Scientist: A lone tryptophan sits amid the helix and loop residues of this site on methylated-DNA--[protein]-cysteine S-methyltransferase, a DNA repair protein from Pseudomonadota.

The target sequence is MTNAYSAVMTAPFGVLGLVVRGEALAGVDFLPAATPLVPARDALTREAVRQLGAYFENPRFAFDVPLLIAGTEFQKRVWALMCAIPVGAAKSYGEAARDLKSAARAVGGACGANPLAIVIPCHRIVAARGLGGFMGRTVDDTLKIKRWLLQHEGYPGVN

The starting 72-residue minibinder is MDELLEERIKQVKEKIKKRRKAGKMSDDFYDFFVEFLNELKKKYEESGELKDKAALERFISFLENLFDMENQ

Colleague: The structures and binding effects we discuss are all computed predictions, with no measurement behind them.

Scientist: What does F62I do in the binder's third helix?

Colleague: It is predicted to weaken binding. Phe62 rests against target Leu67, Ile69, Ala80 and Cys83, whereas the isoleucine candidate cannot be placed reliably. A shorter, branched side chain probably fills that hydrophobic patch poorly, so Phe62 stays.

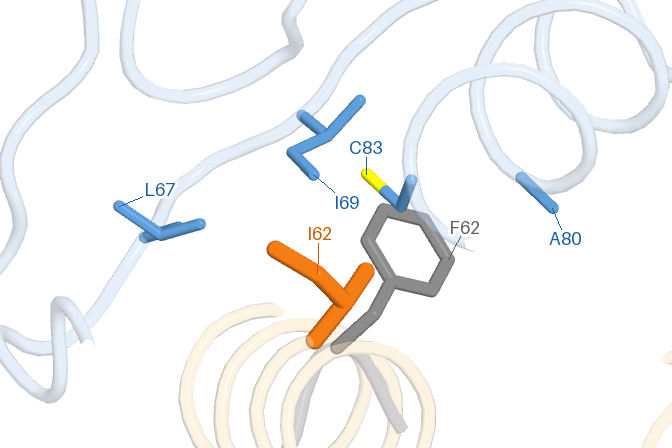
F62I near target Leu67, Ile69, Ala80 and Cys83, with the old side chain gray, the new one orange and target residues blue. In every panel, a dashed line is a polar contact in that particular model; the text counts only contacts that most of the models share.

Scientist: And F29D, in the second helix?

Colleague: Predicted affinity is lower. Phe29 lies along target Glu73, Lys76 and Arg77, and with aspartate no dependable binding arrangement emerges. A negative charge near Glu73 may be responsible. The parent sequence is unchanged.

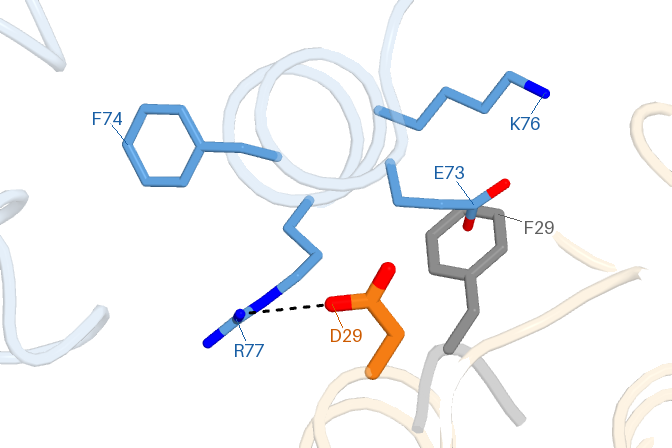
F29D beside target Glu73, Lys76 and Arg77.

Scientist: What about D28E/E39K/M69N?

Colleague: That is predicted to strengthen binding greatly, and it becomes the parent sequence. In helix two, Lys39 forms a salt bridge to target Asp99, where Glu39 has no lasting partner, while position 28 loses a faint contact with target Arg77. In the binder's tail, Met69 only grazes target Leu68, but Asn69 lies against target Leu67 and hydrogen-bonds to its backbone. The binder also shifts, bringing Ala55 onto target Ala84 and Phe62 onto target Trp79. No single substitution can take the credit.

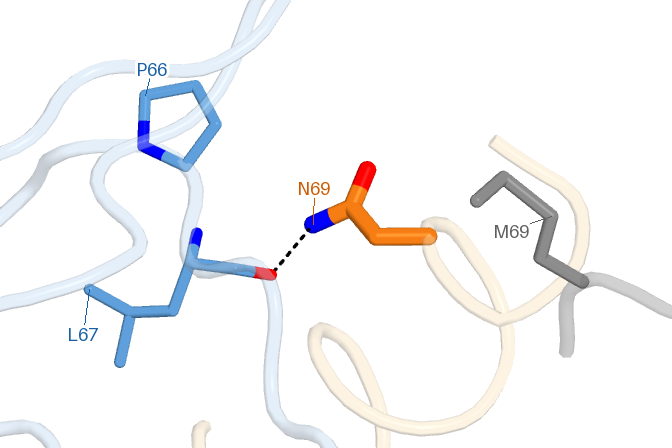
M69N near target Pro66 and Leu67, with the old binder laid onto the new pose.

Scientist: How does A54E fare in helix three?

Colleague: It is predicted to be beneficial and is carried forward. Ala54 makes no consistent contact, but the longer, acidic glutamate pairs with target Arg60. Binder Arg58 also gains a hydrogen bond to that residue's backbone, so this edge is plausibly better anchored.

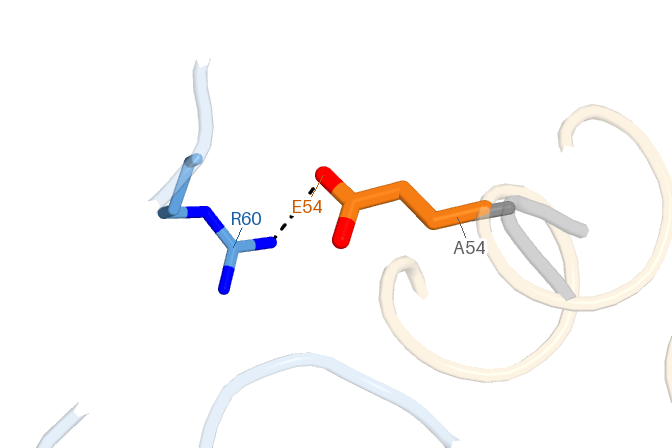
A54E beside target Arg60.

Scientist: What happens with F32W/R58E/N65L?

Colleague: Predicted affinity falls, so the parent sequence stands. Trp32 keeps the phenylalanine's contacts with target Arg77 and Leu100, adding target Leu81 and a hydrogen bond to the Asp99 backbone. However, Glu58 loses the bond to target Arg60, and Leu65 retains target Leu67 but not Val65 or Pro66. Those losses may outweigh the gains, though this candidate cannot separate them.

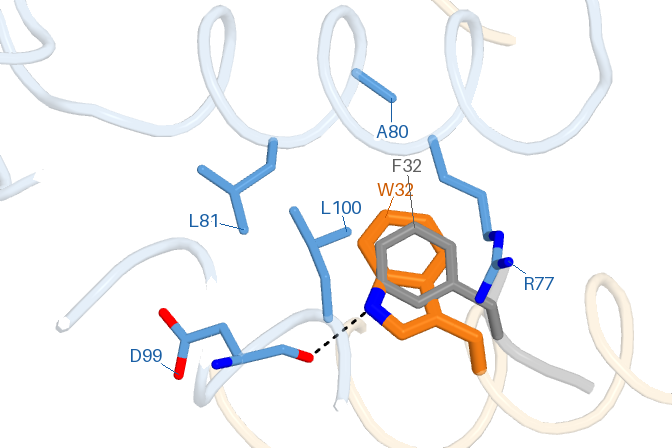
F32W among target Arg77, Leu81, Asp99 and Leu100.

Scientist: And F62W?

Colleague: It is predicted to be strongly deleterious and is dropped. Phe62 now nestles among target Ile69, Trp79, Ala80, Cys83 and Ile120, and tryptophan loses Trp79 and Ile120. Taken with the isoleucine result, this suggests a pocket that selects for shape as well as hydrophobicity.

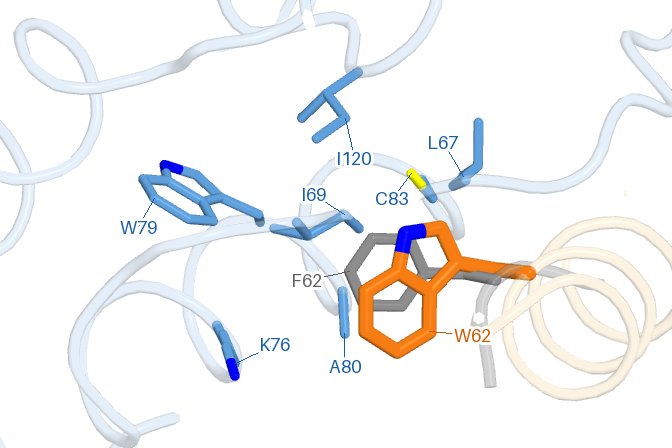
F62W among target Ile69, Trp79, Ala80, Cys83 and Ile120.

Scientist: What does F29E/F33A/L66W give?

Colleague: Much lower predicted affinity, with no trustworthy placement of the binder. In the parent sequence, which we keep, Phe29 meets target Glu73, Lys76 and Arg77, Phe33 brushes target Lys76 and Ala80, and Leu66 covers target Ile69. The acid at 29 echoes F29D, but removing a ring at 33 or adding bulk at 66 could also matter.

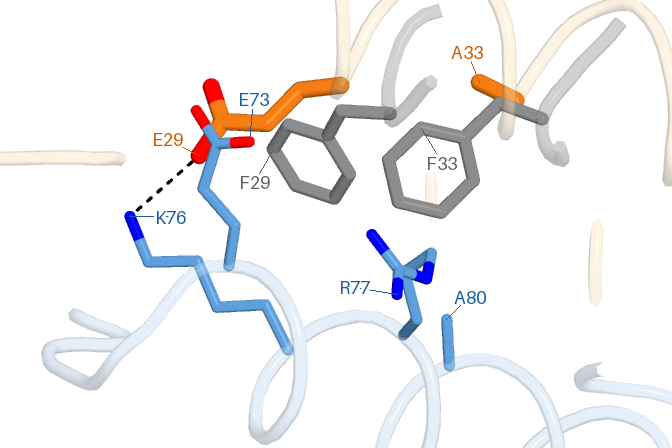
F29E/F33A near target Glu73, Lys76, Arg77 and Ala80.

Scientist: How about N69F in the tail?

Colleague: It is predicted to be neutral. In this comparison Asn69 only skims target Ala24, Leu67 and Leu68, while phenylalanine settles against target Glu23 and Ala24. That packing brings no evident advantage, so Asn69 remains.

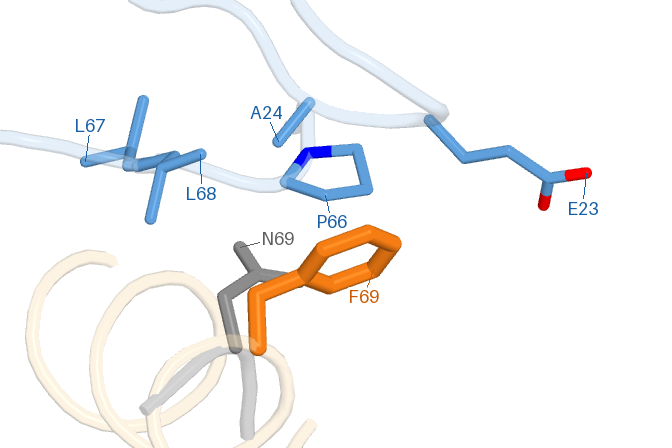
N69F near target Glu23, Ala24, Leu67 and Leu68.

Scientist: And F36M, back in helix two?

Colleague: Predicted affinity is higher, and Met36 joins the parent sequence. Phe36 leans on target Leu81, whereas methionine here just reaches target Ala84. The contacts do not explain the gain.

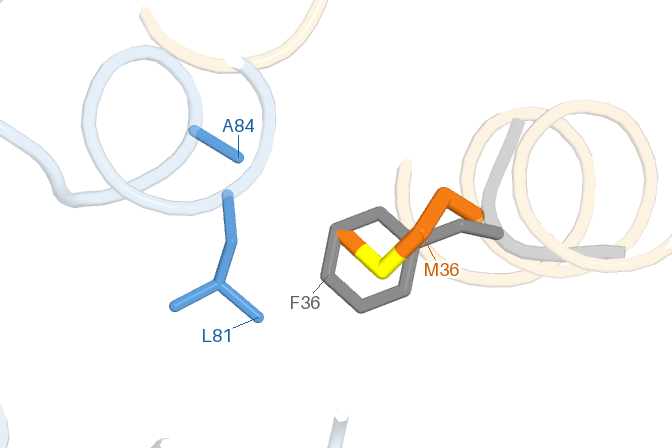
F36M beside target Leu81 and Ala84.

Scientist: What comes of A55L/R58M/N65Y, all in helix three?

Colleague: They are predicted to weaken binding sharply, and none is kept. Leu55 meets target Ala84 and Pro86, as alanine does. Met58 trades the hydrogen bond to target Arg60 for contact with target Ala62. Tyr65 gives up the bond to target Leu67's backbone, bonding to target Asp64 and spreading across Val65, Pro66 and Leu67. Crowding or lost backbone bonds might contribute.

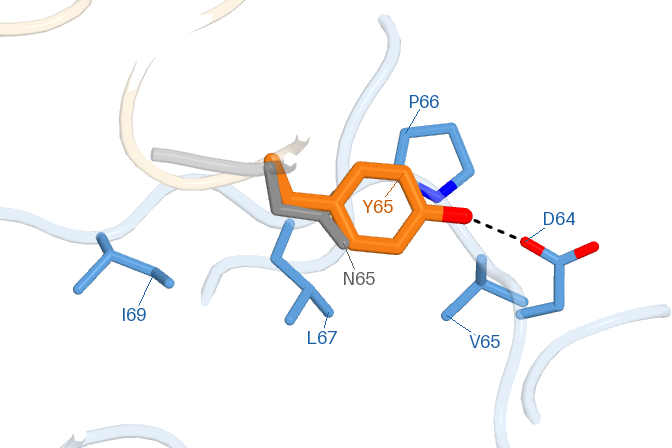
N65Y along target Asp64, Val65, Pro66 and Leu67.

Scientist: And R19Y/F32D/N65G?

Colleague: Predicted affinity is far lower, so the parent sequence holds. Position 19, in helix one, has no stable target contact either way. Asp32 exchanges packing against target Arg77 and Leu100 for a salt bridge to Arg77, and Gly65 bonds to target Ile69's backbone instead of Leu67's. The binder moves, and Glu54 and Arg58 release target Arg60. The new interactions apparently cannot compensate.

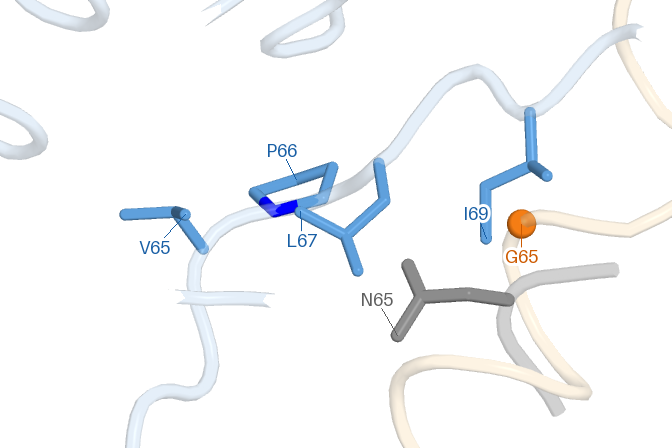
N65G near target Val65, Pro66, Leu67 and Ile69.

Scientist: What does A55I do alone?

Colleague: It is predicted to be deleterious. Either residue touches target Ala84 and Pro86, but with isoleucine, binder Phe59 loses Ala84. Extra bulk may hold the helix away from the target, which would also fit the Leu55 candidate. Alanine stays.

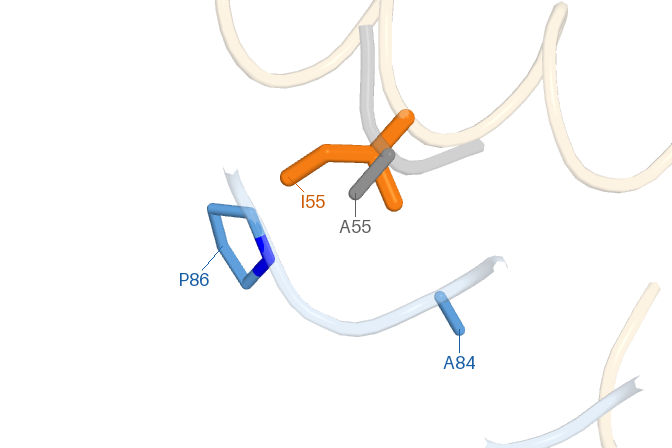
A55I beside target Ala84 and Pro86.

Scientist: And N65I?

Colleague: Predicted affinity is about the same. Isoleucine cannot make asparagine's side-chain hydrogen bond to target Leu67's backbone, but it rests against target Leu67 and Ile69, perhaps an even trade. Asn65 is retained.

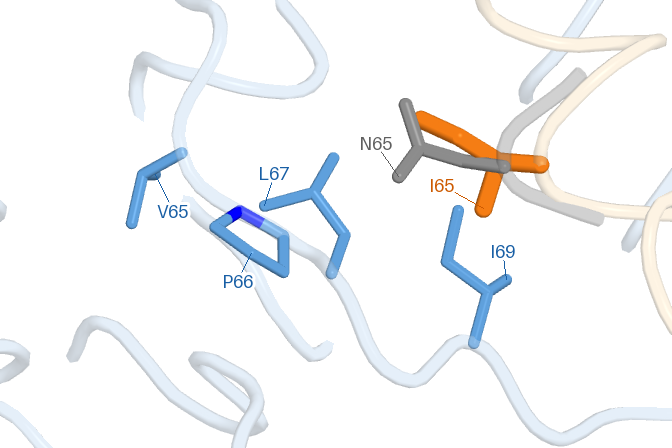
N65I near target Leu67 and Ile69.

Scientist: What about F29T?

Colleague: It is predicted to strengthen binding and enters the parent sequence. In place of a ring lying across target Glu73, Lys76 and Arg77, threonine hydrogen-bonds to Glu73 and Arg77 and still packs against the latter. Binder Phe32 gains target Leu81, and binder Phe33 gains Arg77. An uncharged hydroxyl can both donate and accept hydrogen bonds, which may suit these mixed charges better than a ring or an acid.

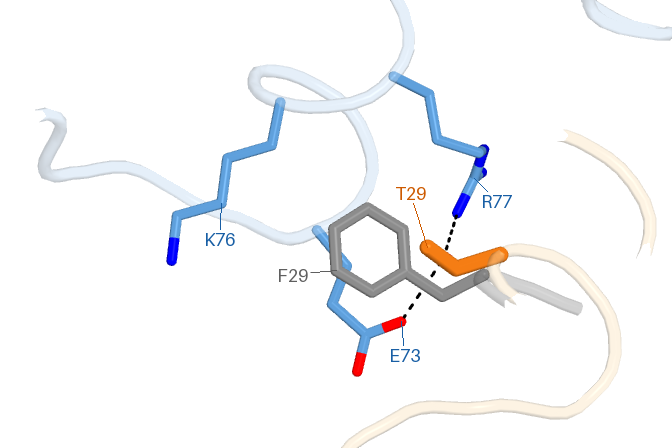
F29T beside target Glu73, Lys76 and Arg77.

Scientist: How does F32W behave by itself?

Colleague: It is predicted to be neutral, so Phe32 stays. Both rings contact target Arg77, Leu81 and Leu100. Tryptophan adds a hydrogen bond to target Asp99's backbone, while binder Arg58 comes near the similarly charged target Arg124. This hints that the earlier F32W/R58E/N65L loss comes from the other substitutions, although the parent sequence differs.

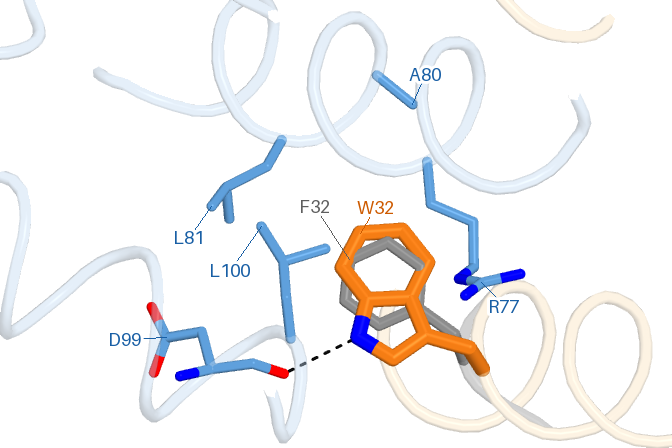
F32W among target Arg77, Leu81, Asp99 and Leu100.

Scientist: And L66F, in helix three?

Colleague: Predicted affinity is lower, and leucine is kept. Both side chains touch target Ile69 and Lys76, but with phenylalanine, binder Asn65 leaves target Leu67 for Asp64, and binder Phe33 moves from target Arg77 to Ala80. The larger ring seems to unsettle its neighbours.

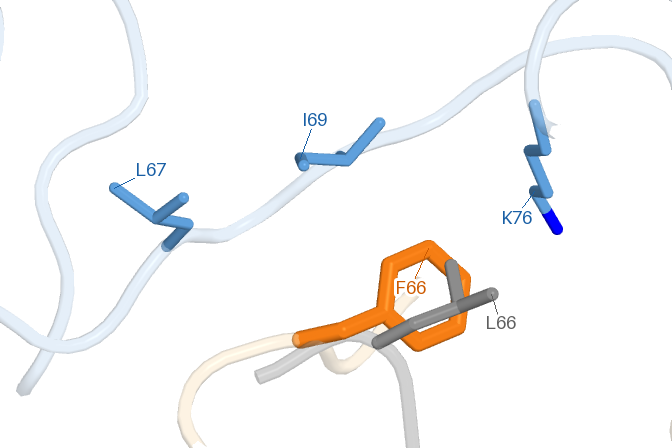
L66F near target Leu67, Ile69 and Lys76.

Scientist: What does N65F do?

Colleague: It is predicted to leave binding essentially unchanged and is not adopted. The hydrogen bond to target Leu67 disappears, while the ring stretches along target Asp64, Val65, Pro66 and Leu67. As with isoleucine, packing may make up for the bond.

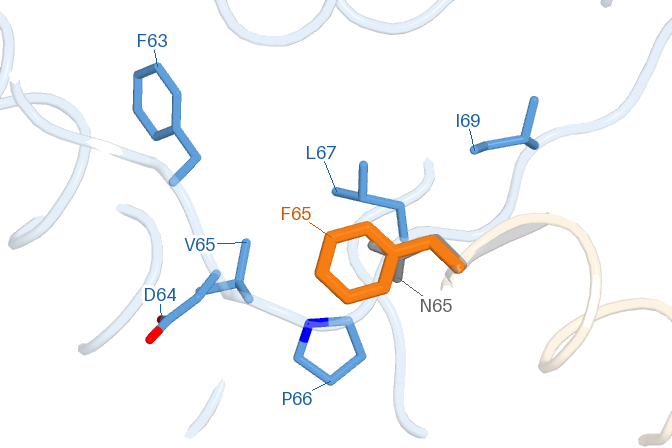
N65F along target Asp64, Val65, Pro66 and Leu67.

Scientist: Which candidate is best overall?

Colleague: The one carrying D28E/F29T/F36M/E39K/A54E/M69N. Its predicted affinity is far higher than the starting design's, and its interface is modelled with confidence.

Its sequence is MDELLEERIKQVKEKIKKRRKAGKMSDETYDFFVEMLNKLKKKYEESGELKDKEALERFISFLENLFDNENQ

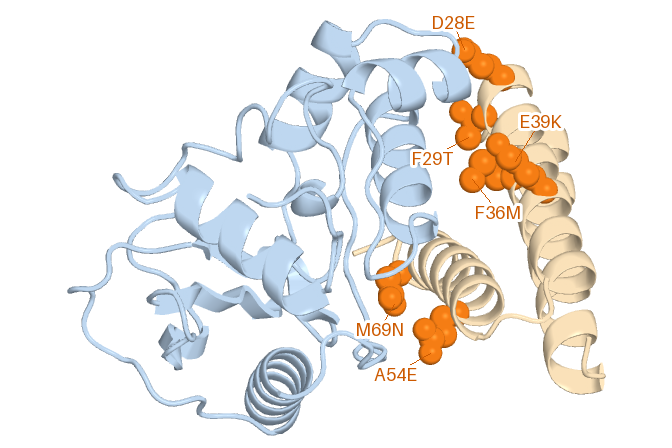
The whole final complex, with the target pale blue, the binder pale orange and side chains that differ from the start as orange spheres.

Scientist: So what does this target want from a binder?

Colleague: The predictions favor a closely fitted hydrophobic centre. That means phenylalanine at binder position 62, against target Ile69, Trp79, Ala80, Cys83 and Ile120, with leucine at 66 and a small alanine at 55 beside Phe59. On helix two they favor an aromatic ring at 32, methionine at 36, and threonine at 29, bridging target Glu73 and Arg77.

Around that centre they favor complementary polar groups: binder Glu54 and Arg58 at target Arg60, and Glu28, Lys39 and Asn69, which are supported only as a set. Binder position 65 tolerates asparagine, isoleucine or phenylalanine, and 69 also accepts phenylalanine. They argue against an acid at 29, extra bulk at 55 or 66, and isoleucine or tryptophan at 62.